Biochemist: The target is a DUF3088 domain-containing protein, with this sequence: MSRDILYLLKHDFREGPGAAFYCPECTQITGVLALYPQLRHALDVRYVDFPRPRAEIIALIGEANQSCPVLILGDAKRGRVKGVKVETFGDRRFVAGAEEIGKCFSQVHGVGRPH

The starting nanobody, numbered sequentially along its chain, is: QVQLVESGGGLVQAGGSLRLSCAVSGRILSIYAMGWFRQAPGKEREFVATIRVASGAALYADSVKGRFTISRDTAKNMVFLQMNSLKIEDTALYYCAVSARYSSDLYIPESQYSYWGQGTQVTVSS

The predicted pose of the binder on its target:
């Protein structure tokens, strides 16, 4: 029943003085969601602020795993996700980083494969 | 080829100061972070400081906070470590390292640093 949860950073975040930033890996995944709107509906997409602690993420997959983007896999049995680094924290499984998430989307949600 | 060359190490009395420099040369597409690590005899290499190139935001190990300052010169691909109030326990081989991988965290695990220098020795005497 639970959908996969995708955590992204809110854009225009501050790190030090000067101009705002965006997370380039999060924008890669945002691009994929724009290409496949049905994927967006299949996911629980959440946005977090840049500064640590990222409390929602920590509560699910631990303090060591707060980098974005991150895809936390839901209860669906999923089976094996070939060629994707699936990590664990307790009984939760997750996929970190844009490259691995893109591969996971292809296998789990049936969208195009990253080239 | 990417090369990192540290300099500025040496022998100094406790309470003294040293400034380490690291020059990054060669073809590298992106440097996201630059850091300093150190390894004392008989101990594991440990994190000292890191600076994010784009923002200048810095993170320090608790043992050096307030005494050491990391900085960078993005035009010259250099990173520096100003070490003040040096203690005997700061004696170590100091390594410069850079990460060519993006991280949304300021903390970057040692395993994410792609390129390393040979190290420069800092020896603090009483």
């Amino acid at each position: 029943m639970s959908r996969d949860i995708l955590y992204l950073l809110k854009h225009d975040f501050r790190e030090g003085p000067g101009a705002a930033f965006y997370c380039p890996e999060c924008t890669q995944i945002t691009g994929v969601l724009a290409l496949y709107p049905q994927l967006r509906h299949a996911l629980d997409v959440r946005y977090v602020d840049f500064p640590r602690p990222r409390a929602e993420i920590i509560a699910l997959i631990g303090e060591a795993n707060q980098s974005c983007p991150v895809l936390i896999l839901g209860d669906a049995k999923r089976g094996r996700v070939k060629g994707v680094k699936v990590e664990t924290f307790g009984d939760r499984r997750f996929v970190a980083g844009a490259e691995e998430i893109g591969k996971c989307f292809s296998q789990v949600h049936g969208v195009g494969r990253p080239h | 080829q990417v090369q990192l060359v540290e300099s500025g190490g040496g022998l100094v009395q406790a309470g003294g100061s040293l400034r380490l420099s690291c020059a990054v040369s060669g073809r590298i597409l992106s440097i996201y972070a630059m850091g300093w690590f150190r390894q004392a005899p008989g101990k594991e290499r440990e994190f000292v400081a890191t600076i994010r190139v784009a923002s200048g935001a810095a993170l320090y190990a608790d043992s050096v906070k307030g005494r050491f300052t990391i900085s960078r010169d993005t035009a010259k691909n250099m990173v520096f470590l100003q070490m003040n109030s040096l203690k005997i326990e700061d004696t170590a081989l100091y390594y410069c390292a850079v990460s060519a991988r993006y991280s949304s965290d300021l903390y970057i695990p040692e395993s994410q640093y792609s390129y390393w220098g040979q190290g420069t020795q800092v020896t603090v005497s009483s």

Structural biologist: All structures and binding effects here are computed estimates, untested by experiment.

Biochemist: The first round makes S55Y and A57N in CDR2. What happens?

Structural biologist: The variant is a poorer predicted binder, so the starting design remains the current lead. Neither can be placed reliably on the target, leaving no contacts to explain the difference.

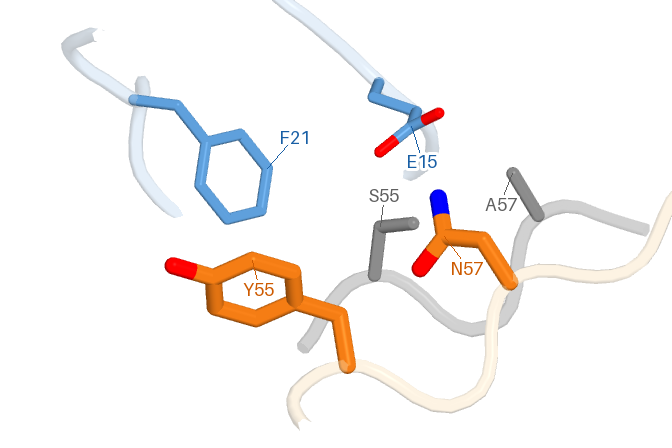
S55Y and A57N near target Glu15 and Phe21, with old side chains gray, new ones orange and target residues blue. Dashes in these pictures mark polar contacts in a single prediction; some don't hold up in repeat predictions, and the text doesn't count them.

Biochemist: What about S104D, in CDR3?

Structural biologist: It is more likely to bind, by the model, and becomes the current lead. A defined pose emerges. Asp104 forms a salt bridge with target Arg54, rests against target Ser67 and hydrogen-bonds to the backbone of target Cys68, with further backbone hydrogen bonds to target Arg52 and Ser67. Its negative charge probably anchors CDR3 among these arginine-bearing loops as neutral serine cannot.

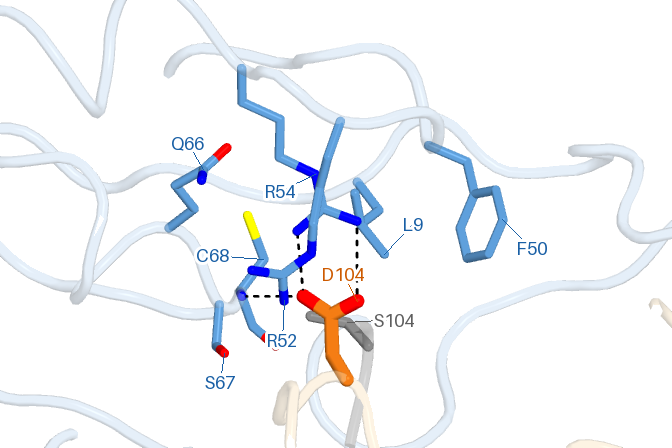
S104D among target Arg52, Arg54, Ser67 and Cys68.

Biochemist: And S55Y, D104G and L106A together?

Structural biologist: That design is far inferior by the score, and its placement becomes uncertain. It gives up the Asp104 salt bridge, Ser55's hydrogen bond to target Glu15, and Leu106's faint contact with target Arg52 and Ser67. I suspect the missing aspartate, though the effects can't be separated.

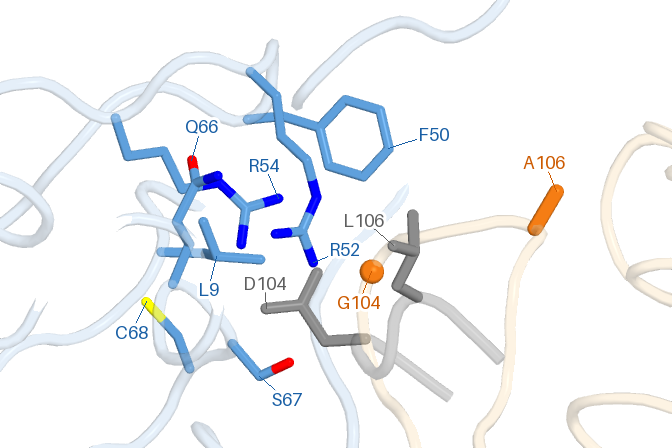
D104G and L106A beside target Arg52, Arg54 and Ser67.

Biochemist: How does L29G, in CDR1, fare?

Structural biologist: It is about level by the score and isn't kept. Neither leucine nor glycine makes lasting contact with the target here, which fits that result.

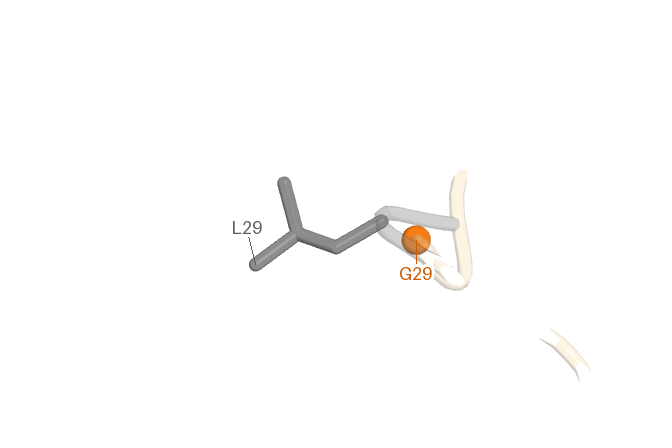
L29G, with no target residue close enough to draw.

Biochemist: Next, A57V in CDR2 with S99A in CDR3?

Structural biologist: The pair gives a better predicted binder, and both edits carry forward. Val57 lies against target Glu15, where alanine had no stable contact, while position 99 stays off the interface. The pose also shifts: binder Arg52 settles against target Glu15, Ser55 meets target Phe21, and Asp104 adds a salt bridge to the target's own Arg52. In exchange, Tyr102 leaves target Phe13, Asp104 loses its backbone hydrogen bond to target Arg52, and Asp105 loses its hydrogen bond to target Ser67. Valine's extra bulk may encourage this fit, but neither edit appears alone.

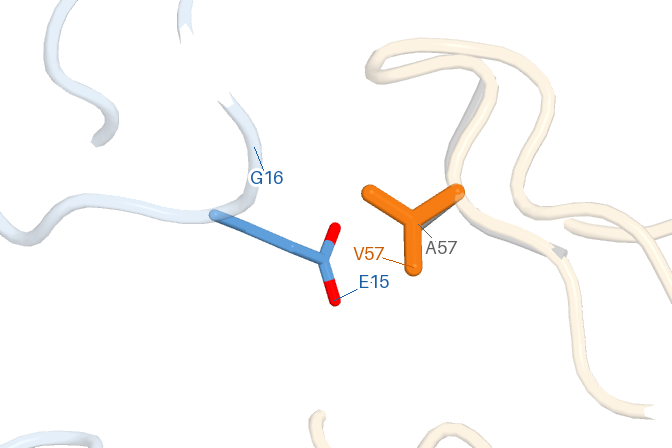
A57V near target Glu15 and Gly16, with the old binder laid onto the new pose.

Biochemist: What does S55K do to that design?

Structural biologist: By the model, it is far less likely to bind. Ser55 hydrogen-bonds to target Glu15 and nestles against both it and target Phe21; with lysine, no dependable pose remains. A positive charge might seem suited to glutamate, but the long, flexible chain probably can't reproduce serine's close polar contact.

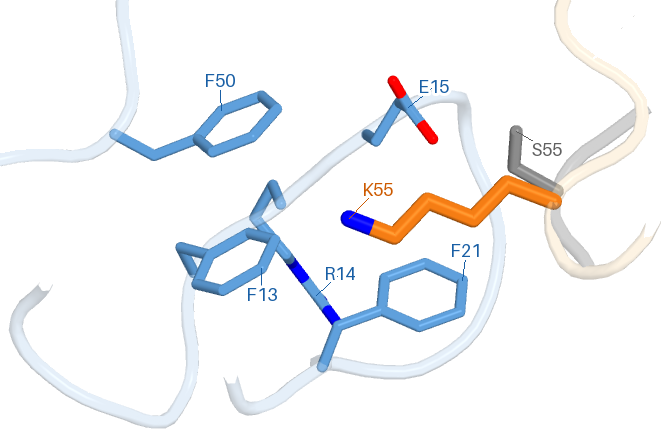
S55K laid onto the earlier pose, near target Glu15 and Phe21.

Biochemist: Take A33L in CDR1, with A100L and Y107N in CDR3.

Structural biologist: This combination is superior by the score and becomes the current lead. None of these positions holds a steady contact with the target before or after, so contacts don't explain the gain. The edits might support the binding loops' shape, but none can be singled out.

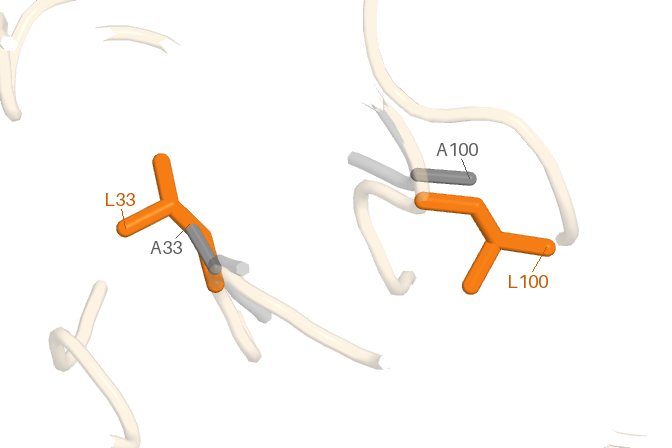
A33L and A100L, with no target residue near enough to show.

Biochemist: What comes of V57A with Y102W?

Structural biologist: A poorer predicted binder. Ala57 still touches target Glu15, and Trp102, like tyrosine, lies against target Cys23 and the helical Pro24 and Glu25. Binder Arg101 even gains a salt bridge to target Glu99, and Asp104 a hydrogen bond to target Ser67. The contacts leave this decline unexplained.

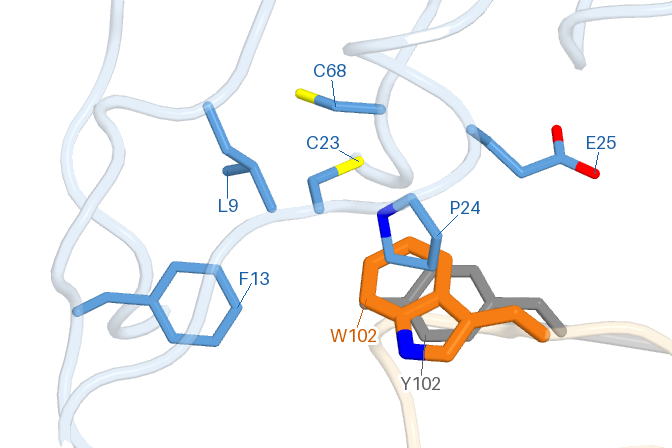
Y102W beside target Cys23, Pro24 and Glu25.

Biochemist: And D104H alone?

Structural biologist: It is far inferior by the score. In the current lead, Asp104 bridges target Arg52 and Arg54, fits against target Leu9 and Ser67, and hydrogen-bonds to the backbone of target Cys68. With histidine, the model finds no convincing pose. A bulkier, mostly neutral ring presumably can't replace a carboxylate between arginines.

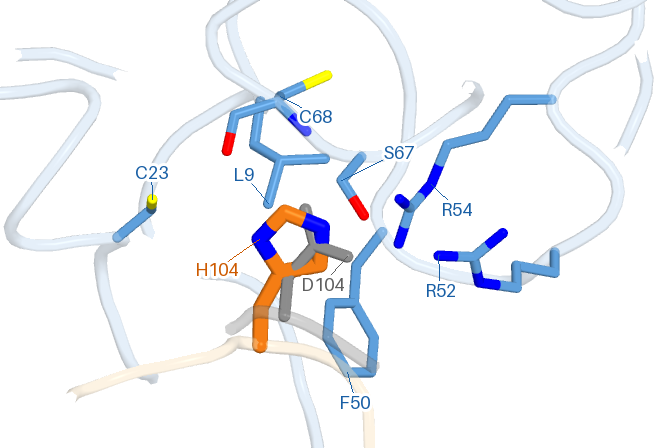
D104H among target Leu9, Arg52, Arg54 and Cys68.

Biochemist: How about Y102P?

Structural biologist: Proline makes it a much poorer predicted binder. Contact with target Pro24 and Glu25 survives, but that with target Cys23 goes, and a new hydrogen bond from Asp104 to target Ser67 doesn't compensate. Proline probably covers less of this patch than the aromatic ring, and may also constrain CDR3 awkwardly.

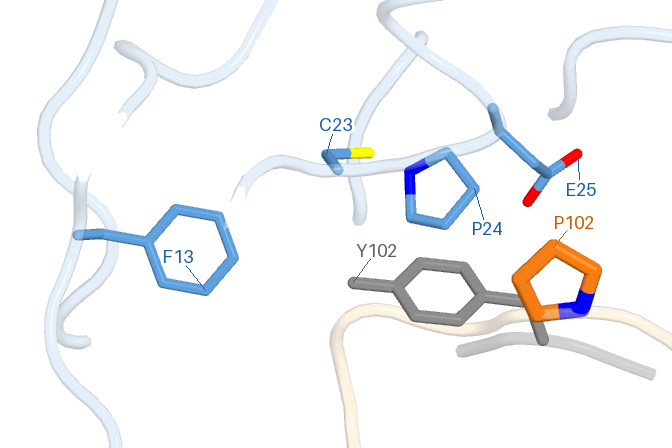
Y102P with target Cys23, Pro24 and Glu25.

Biochemist: This round pairs R52Y in the binder's CDR2 with D104N. The result?

Structural biologist: Binding is far less likely, by the model, and the pose is no longer well defined. Both edits remove charges used in salt bridges: binder Arg52's to target Glu15, and Asp104's to the target arginines. Asparagine keeps roughly aspartate's shape, which hints that charge matters, but the tyrosine could also be responsible.

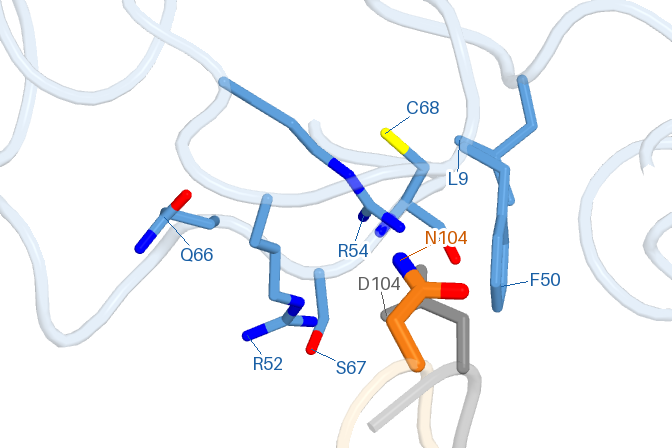
D104N laid onto the earlier pose, near target Arg52 and Arg54.

Biochemist: What if CDR2 takes R52Y, A54L and S55R?

Structural biologist: By the score, that is far inferior. The binder has no reliable placement despite keeping Asp104. It loses the Arg52 salt bridge and Ser55 hydrogen bond to target Glu15, plus Ala54's glancing contact with target Phe21. This suggests the CDR2 side of the interface matters too.

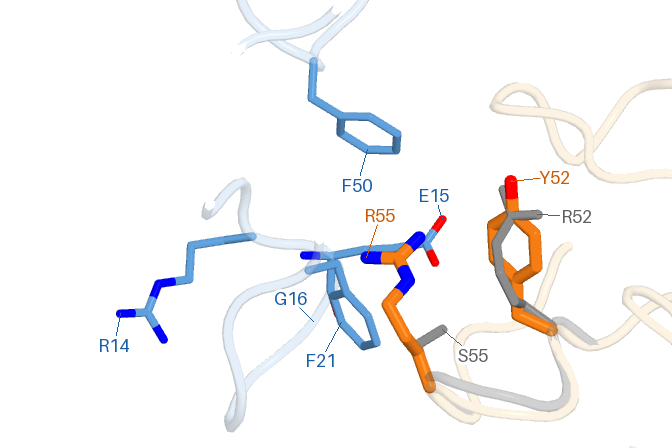
S55R and R52Y laid onto the earlier pose, near target Glu15 and Phe21.

Biochemist: And L29R with D104S?

Structural biologist: The result is a much poorer predicted binder. Position 29 still makes no lasting contact. Ser104 hydrogen-bonds to target Arg54, but the salt bridges, packing and bond to target Cys68 disappear. That loss is the likelier cause, since a hydroxyl offers no countercharge.

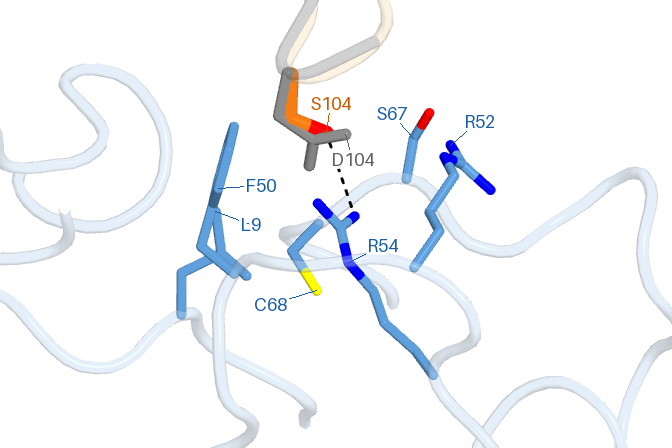
D104S near target Arg52, Arg54 and Cys68.

Biochemist: Where does Y102R come out?

Structural biologist: Far less likely to bind, by the model. Arginine keeps none of tyrosine's packing against target Cys23, Pro24 and Glu25, and finds no stable partner of its own. Despite the glutamate, this patch seems to prefer a broad ring to a flexible positive chain.

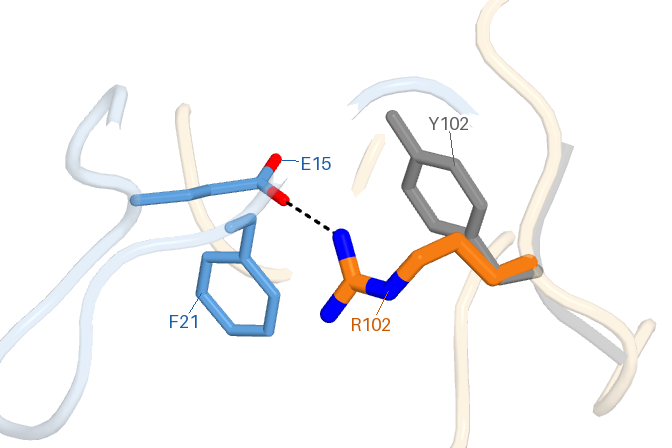
Y102R with target Glu15 and Phe21, the old binder laid onto the new pose.

Biochemist: What about S55R with D104E?

Structural biologist: That pair is far inferior by the score, with no trustworthy pose. Glutamate keeps the charge, but its extra length may misplace it among target Arg52, Arg54 and Cys68. However, Arg55 also removes serine's hydroxyl beside target Glu15 and resembles the earlier lysine, so glutamate's own effect is unclear.

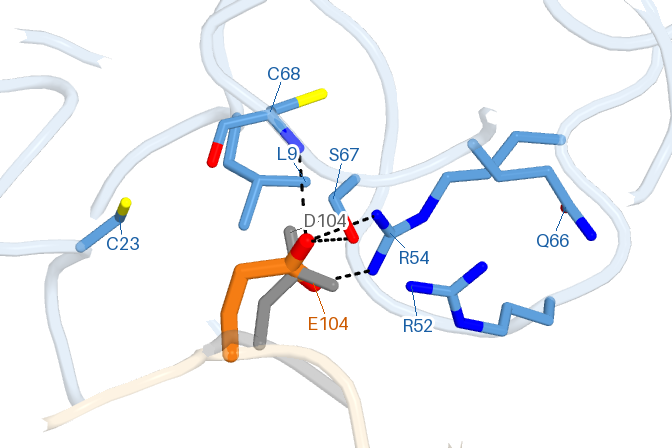
D104E among target Arg52, Arg54, Ser67 and Cys68.

Biochemist: How do A54M, S55W and L106N fare?

Structural biologist: Together they make a poorer predicted binder. Met54 loses alanine's light touch on target Phe21, while Trp55 keeps contact with that ring but loses target Glu15. Where Leu106 only grazed that glutamate, Asn106 meets target Phe50 and hydrogen-bonds to the backbone of target Arg52. Elsewhere, Val57 gains target Phe21, Leu59 gains target Glu15, and Asp104 adds a backbone hydrogen bond to target Arg54, but Tyr102 leaves target Cys23 and Glu25. The new contacts apparently don't repay those lost.

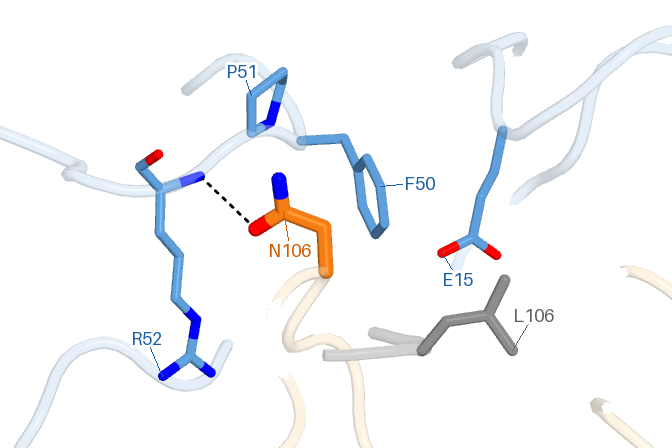
L106N near target Phe50 and Arg52, with the old binder laid onto the new pose.

Biochemist: And S55G with D104L?

Structural biologist: The model rates it far less likely to bind and can't settle on a pose. Glycine has no hydroxyl for target Glu15, and leucine offers only hydrocarbon to the target arginines. Either loss could contribute.

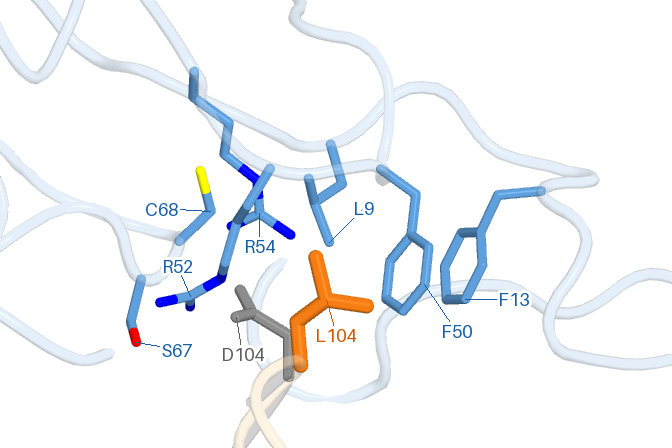
D104L laid onto the earlier pose, near target Leu9, Arg52 and Arg54.

Biochemist: What happens with S103R and D105G in CDR3?

Structural biologist: The variant is inferior by the score. Arg103, like serine, only brushes target Ser67. Asp105's packing and salt bridge with target Arg52 dwindle to a marginal contact with glycine, although binder Ala54 now rests on target Phe21. The lost charge pair is a plausible cause, as is adding a positive residue near the target arginines.

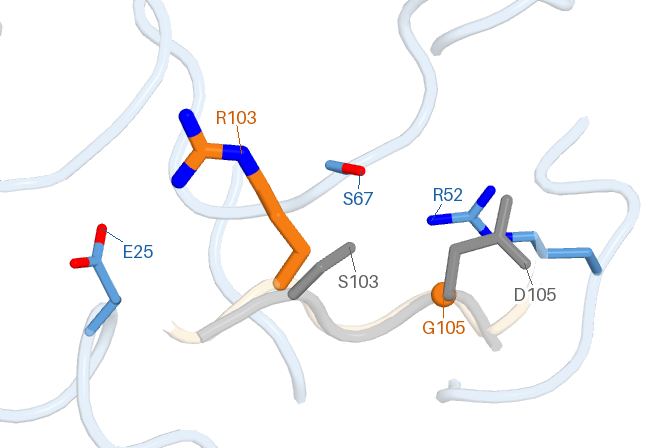
D105G and S103R with target Glu25, Arg52 and Ser67.

Biochemist: Which design is best overall?

Structural biologist: The lead from round seven, carrying A33L, A57V, S99A, A100L, S104D and Y107N. It is a far better predicted binder than the start, with moderate confidence in its modelled interface. Its sequence is: QVQLVESGGGLVQAGGSLRLSCAVSGRILSIYLMGWFRQAPGKEREFVATIRVASGVALYADSVKGRFTISRDTAKNMVFLQMNSLKIEDTALYYCAVALRYSDDLNIPESQYSYWGQGTQVTVSS

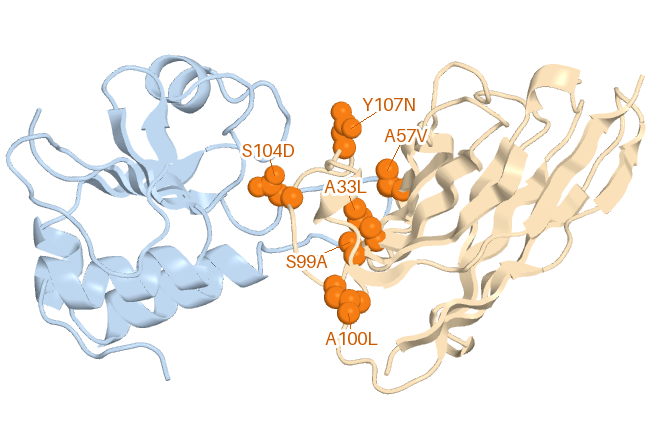
The final complex, with the target pale blue, the binder pale orange and side chains that differ from the start as orange spheres.

Biochemist: So what does this target want from a binder?

Structural biologist: The predictions favor an acidic CDR3, with Asp104 bridging target Arg52 and Arg54, and Asp105 also pairing with target Arg52. Beside them, they favor Tyr102's ring across target Cys23, Pro24 and Glu25. In CDR2, they favor surrounding target Glu15 with positive Arg52, small polar Ser55 and compact hydrophobic Val57, the serine also touching target Phe21.

They argue against removing the aspartate at binder position 104, or placing proline or arginine at 102 or lysine at 55. Less directly, from combined edits, they discourage other large residues at 55 and losing the charge of binder Arg52 or Asp105.